The target is acylphosphatase: MIHKEILVKGKVQGVYFRATAKSVADKMGIRGAVKNTPDGHVWIAAEGPEGVLEEFIDWCRYGPSGAEVSHLEVTEGPLRHYPDFDILRK

The starting nanobody, numbered sequentially along its chain, is: DVQLVESGGGLVQPGGSLRLSCVASGFTFSIHLMGWVRQAPGKGLEWVSEIFRRGFAFYADSVKGRFAISRDNAKNTLYLQMNRLKPEDTAVYYCARGEPFRGRIDYAGQGTQVTVSS

All structures and effects on binding described here are computed predictions, not measurements.

The first design is F52R+R102H. The binder's F52 rests against the target's V24, E55 and W59, while its R102 touches and hydrogen-bonds to the target's T20. The pair is predicted to impair binding severely, and no reliable complex emerges. A charge in a largely nonpolar spot is a plausible cause, though the two substitutions cannot be separated. The starting sequence remains the template, the best design so far and the basis for the next.

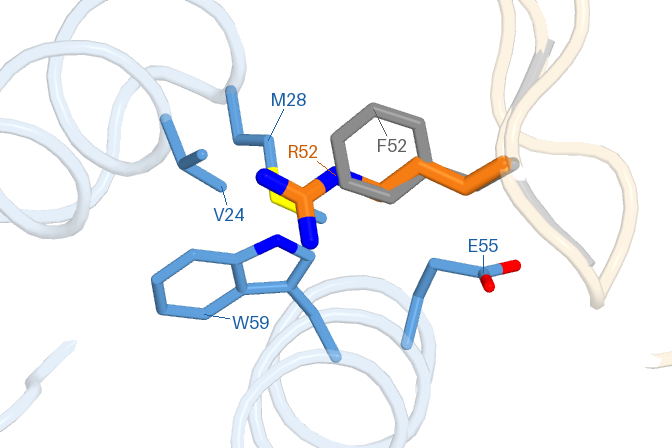
F52R laid onto the template's pose, with the old side chain gray, the new one orange, and target residues V24, M28, E55 and W59 blue. These views use one predicted model apiece and draw its polar contacts as dashes; the text follows the consensus of the predictions, so the two can differ.

F52R+F101P combines the same arginine with a change at the binder's F101, whose ring lies along the target's S23, V24 and K27. Predicted binding is again greatly impaired. The binder has no dependable placement, perhaps because both rings that cover the target's V24 are gone.

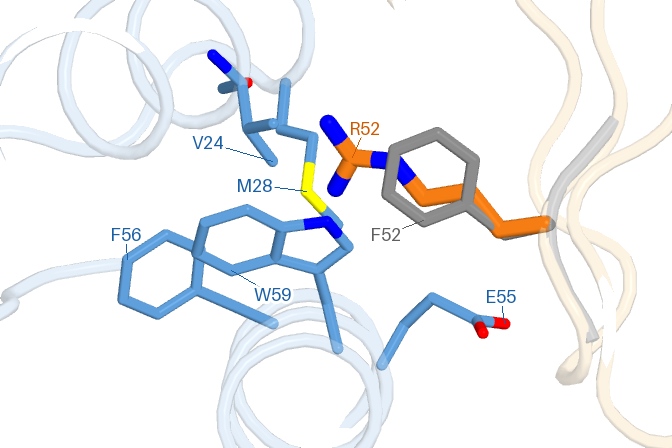
F52R overlaid on the template's pose, near the target's V24, M28, E55, F56 and W59.

P100V+R102L replaces a proline with no steady target contact and the arginine that meets the target's T20. This design is predicted to improve binding and becomes the template. V100 also makes no lasting contact, but L102 settles against the target's S23, and the binder's R104 takes up a hydrogen bond to T20. The loop may have rearranged to share out the work, through either substitution or both.

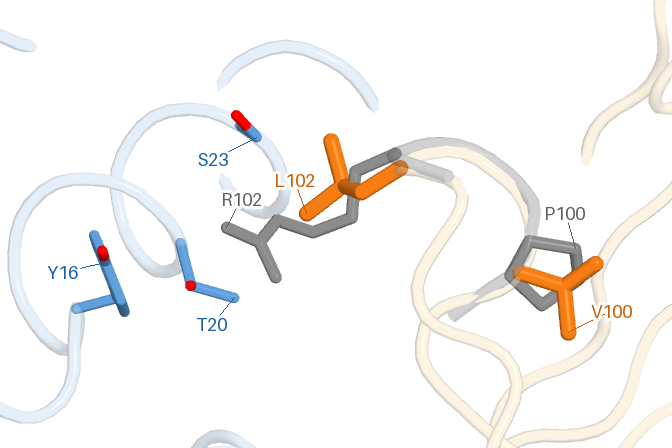
P100V+R102L, with target residues Y16, T20 and S23.

R54K+R104L changes that R104 along with the binder's R54, which forms a salt bridge to the target's E54, touches E55 and D58, and has a backbone hydrogen bond with E55. The prediction is impaired binding. K54 keeps the other contacts but lacks the salt bridge, and L104 has no steady partner. The binder's G55 and F56 also lose their backbone hydrogen bonds with E55, although its E99 gains a bond to the target's W59. Arginine's reach and broad charged tip may matter at either position.

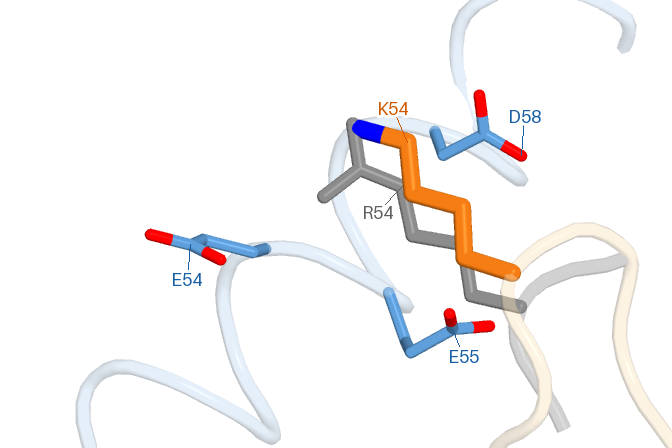
R54K beside the target's E54, E55 and D58.

F101W enlarges the binder's ring that lies along the target's S23, V24 and K27. It is predicted to improve binding greatly and is carried forward. W101 gives up K27 but stays against S23 and V24 and adds a hydrogen bond to S23, while the binder's E99 now bonds to the backbone of the target's S65. Tryptophan probably suits this helix because it offers both a broad nonpolar face and a hydrogen-bond donor, which phenylalanine's ring lacks.

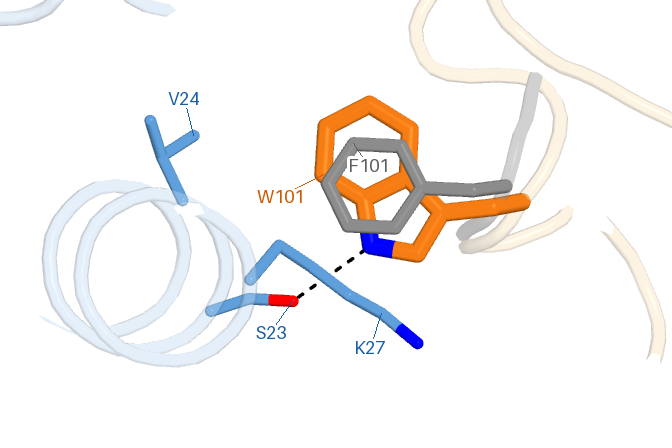
F101W with the target's S23, V24 and K27.

Next comes F52V+E99I. In the template, F52 touches the target's V24, M28, E55 and W59, and E99 leans on the target's P64 while bonding to S65. Together the substitutions are predicted to impair binding sharply. No trustworthy pose results. Valine may be too short or the wrong shape to stand in for the ring, and isoleucine's side chain cannot make the hydrogen bond.

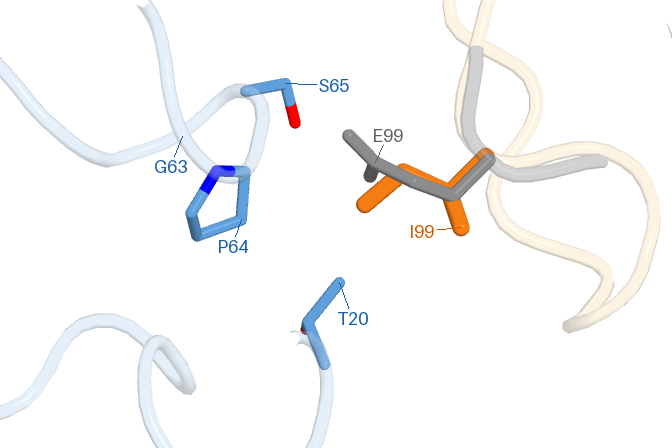
E99I placed on the template's pose, among target residues T20, G63, P64 and S65.

F52I changes only the binder's ring that meets the target's V24, M28, E55 and W59. Even alone, it is predicted to impair binding heavily. I52 holds on to M28 and E55 but loses V24 and W59, and a new hydrogen bond from the binder's D106 to the target's S65 does not make up the difference. Being hydrophobic is apparently not enough here.

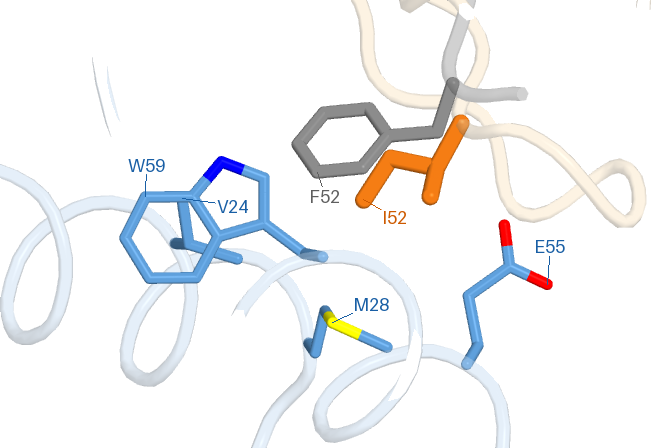
F52I with target residues V24, M28, E55 and W59.

F52L+R53L puts leucine at the same position and also at the binder's R53, which touches the target's D58 and Y62 and holds D58 through a salt bridge and a hydrogen bond to its backbone. Predicted binding improves, and both leucines join the template. L53 still lies against D58 and Y62, without the polar bonds. Elsewhere the binder's R54 gains packing with the target's E54, L102 reaches T20 and D106 bonds to S65, while the binder's F56 stops packing against E55.

L52 touches just the target's M28 and E55, as I52 did, so its contacts do not explain the difference. Leucine branches farther from the backbone than isoleucine or valine and may fit more easily, or the gain may come from R53L.

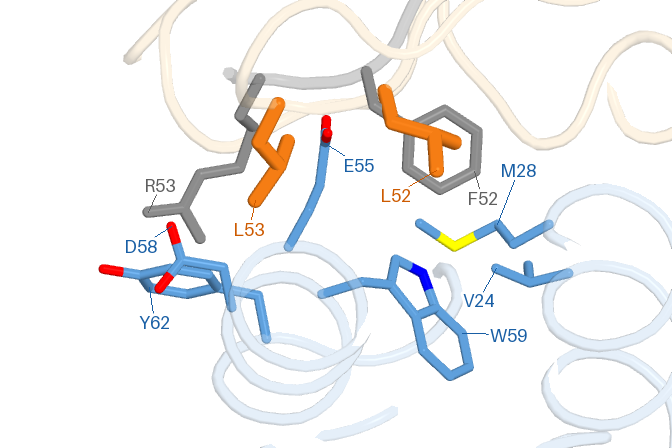
F52L+R53L amid the target's V24, M28, E55, D58, W59 and Y62.

L52K+G55R places positive charges at the binder's L52, next to the target's M28 and E55, and at its G55, which has a backbone hydrogen bond with E55. This is predicted to impair binding severely, and the complex cannot be modelled with confidence. Despite the acidic residue nearby, lysine may be poorly tolerated at a partly nonpolar site, and there may be no room for a side chain where glycine sits.

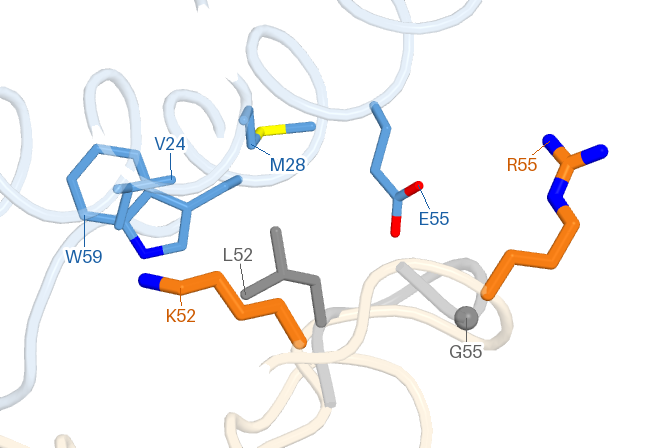
L52K+G55R laid onto the template's pose, with the target's V24, M28, E55 and W59.

L53R+R54K restores arginine where the binder's L53 meets the target's D58 and Y62, and replaces R54, which now forms salt bridges with the target's E54 and D58. The design is predicted to impair binding. R53 touches only Y62, K54 makes neither salt bridge, and the binder's L102 and D106 lose the target's T20 and S65, respectively. Both designs containing K54 lose salt bridging, which suggests a preference for arginine, though neither isolates it.

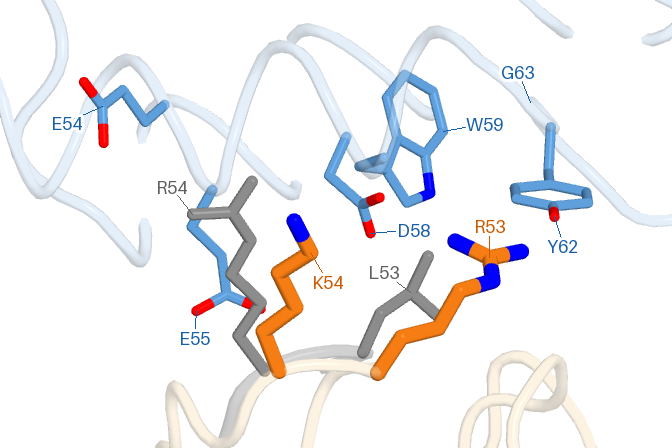
L53R+R54K near target residues E54, E55, D58 and Y62.

In F56V+E99M, the binder's F56 starts out against the target's K27 and M28, with a backbone hydrogen bond to E55, and its E99 against P64 and S65. The result is a large predicted impairment of binding. V56 only touches E55, while M99 spreads over the target's T20, W59 and P64 but drops the bond to S65. The added nonpolar contact seems a poor trade for the ring and the original hydrogen bonds.

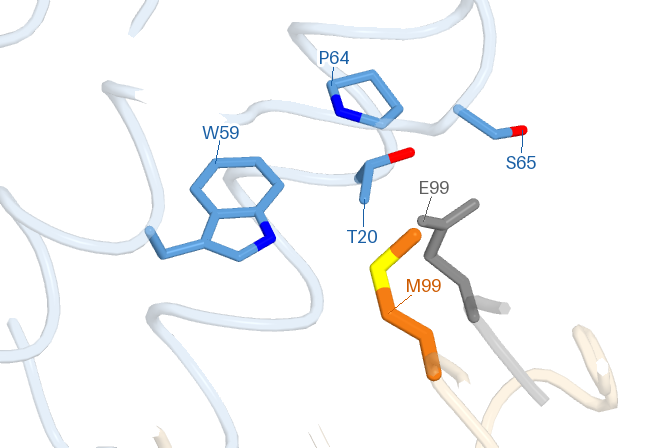
E99M with the target's T20, W59, P64 and S65.

F56P+F58L replaces both binder rings that touch the target's K27, one of which, F56, also meets M28 and E55. Binding is predicted to be strongly impaired, with no reliable pose to inspect. Proline has no backbone NH and restricts the chain, so it could disturb the backbone bonding with E55, and the loss of the rings may leave K27 uncovered.

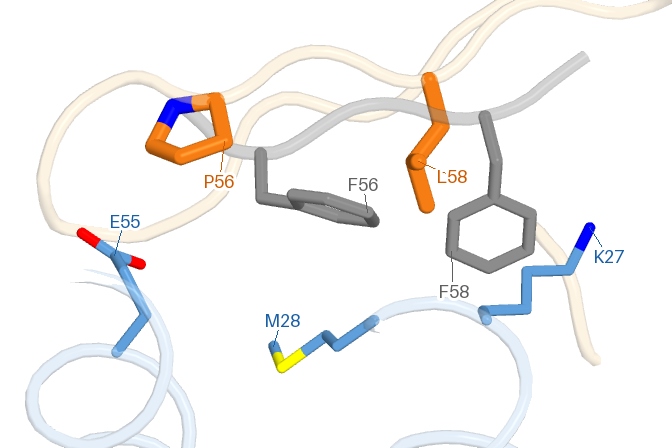
F56P+F58L beside target residues K27, M28 and E55.

I31F+F58E alters the binder's I31, which rests on the target's Y62, and its F58, which rests on K27. The pair is predicted to impair binding greatly, and the binder's position becomes uncertain. Glutamate might seem a natural partner for lysine, but F58 probably uses the hydrocarbon stretch of K27. A ring at position 31 could also crowd Y62.

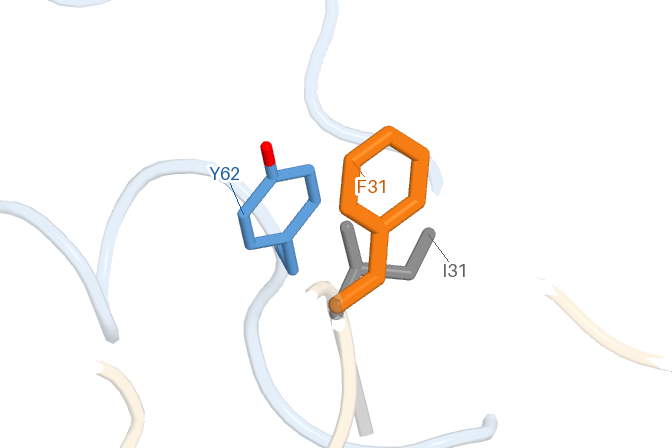
I31F next to the target's Y62.

F56Y+L102Q adds a hydroxyl to the binder's ring on the target's K27 and M28, and swaps the leucine on the target's T20 and S23 for a polar residue. Modelled binding is badly impaired. Y56 keeps M28 and its backbone bond but trades K27 for packing on E55, and Q102 retains only S23. Either site may prefer a wholly nonpolar side chain.

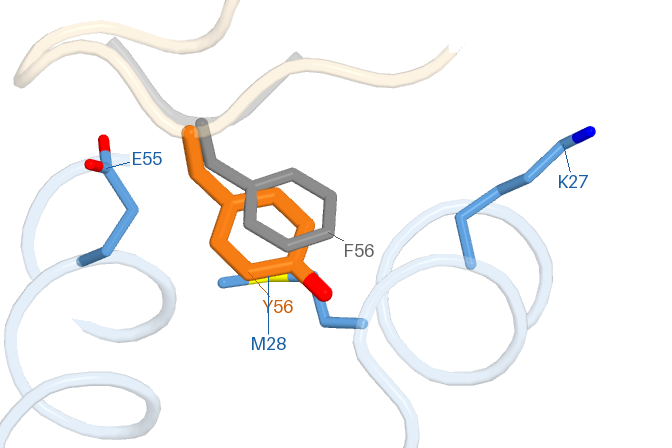
F56Y with the target's K27, M28 and E55.

F56W+L102M puts a larger ring at the same site by the target's K27 and M28, and a flexible nonpolar chain by T20 and S23. This too is predicted to impair binding severely. M102 keeps leucine's contacts, whereas W56 leaves K27 and lies against the target's M28, V52 and E55. The binder's G55 loses its backbone bond with E55 as L53 gains one. Both larger rings lose K27, hinting that phenylalanine is the better size, although position 102 changes alongside each.

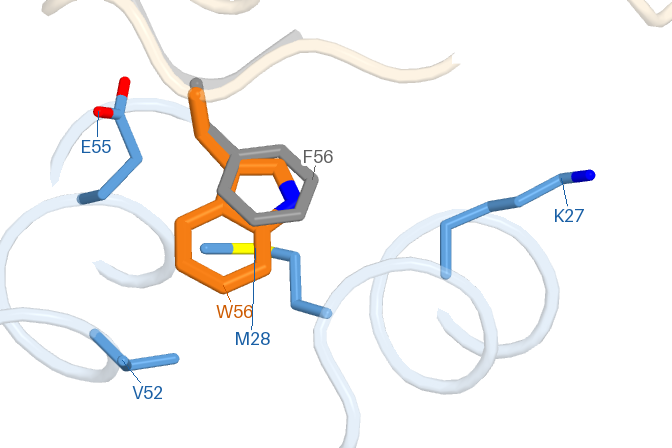
F56W among target residues K27, M28, V52 and E55.

R104I replaces the binder's arginine that lies against the target's Y16 and hydrogen-bonds to T20. On its own, it is predicted to impair binding greatly. I104 loses both partners and merely grazes the target's S65, so this position likely needs a long side chain with a polar tip.

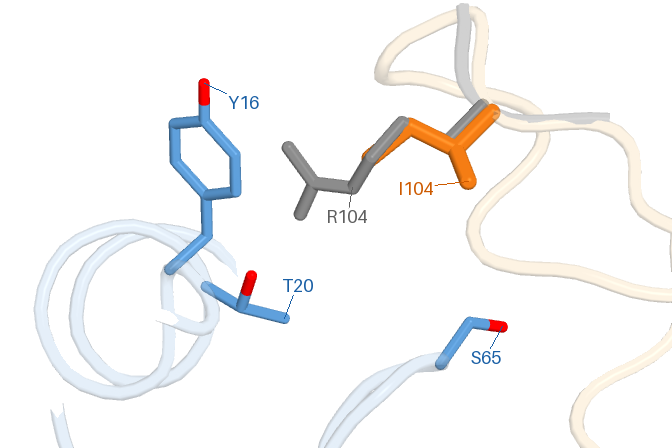
R104I with target residues Y16, T20 and S65.

L102N+D106P changes the binder's leucine on the target's T20 and S23 and its aspartate bonded to S65. The prediction is a large impairment of binding, without a dependable complex. Asparagine offers less nonpolar surface, while proline cannot replace aspartate's hydrogen bonding and may bend the loop, so either could be responsible.

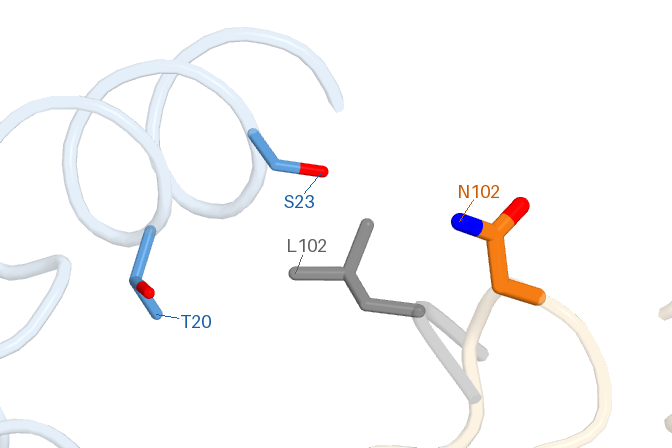
L102N overlaid on the template's pose, by the target's T20 and S23.

The best design overall carries F52L+R53L+P100V+F101W+R102L and is predicted to bind far better than the start, with a confidently modelled interface. Its sequence is: DVQLVESGGGLVQPGGSLRLSCVASGFTFSIHLMGWVRQAPGKGLEWVSEILLRGFAFYADSVKGRFAISRDNAKNTLYLQMNRLKPEDTAVYYCARGEVWLGRIDYAGQGTQVTVSS

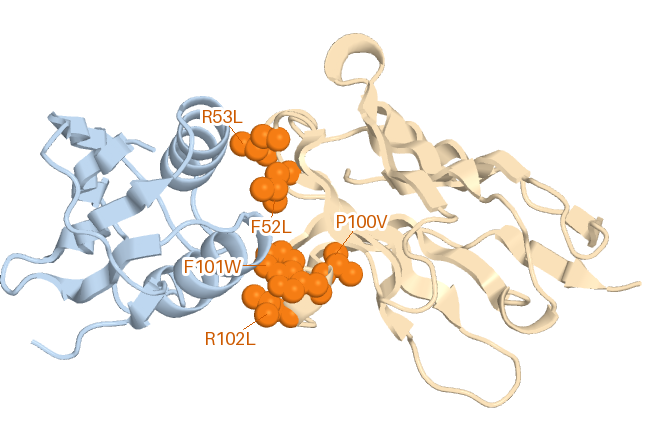
The whole final complex, with the target pale blue, the binder pale orange and the side chains that differ from the start as orange spheres.

The predictions favor a binder that covers the target's helical surface from T20 to M28 with mostly nonpolar side chains. Tryptophan at binder position 101 has the clearest support, packing against the target's S23 and V24 while hydrogen-bonding to S23. Around it, the favored set is leucine at 102, phenylalanines at 56 and 58 against the target's K27, and leucine at 52 paired with leucine at 53. The binder's I31 and L33 cover the target's Y62 and W59.

The favored polar contacts are just as specific. The binder's R54 bridges to the target's E54 and D58, the backbone at its G55 and F56 bonds with E55, its R104 reaches Y16 and T20, and its E99 and D106 hold S65. Single substitutions argue against isoleucine at binder positions 52 and 104. Paired substitutions argue, less directly, against valine or a positive charge at 52, lysine at 54, a bulky residue at 55, replacing the phenylalanines at 56 and 58, nonpolar residues at 99 and polar ones at 102.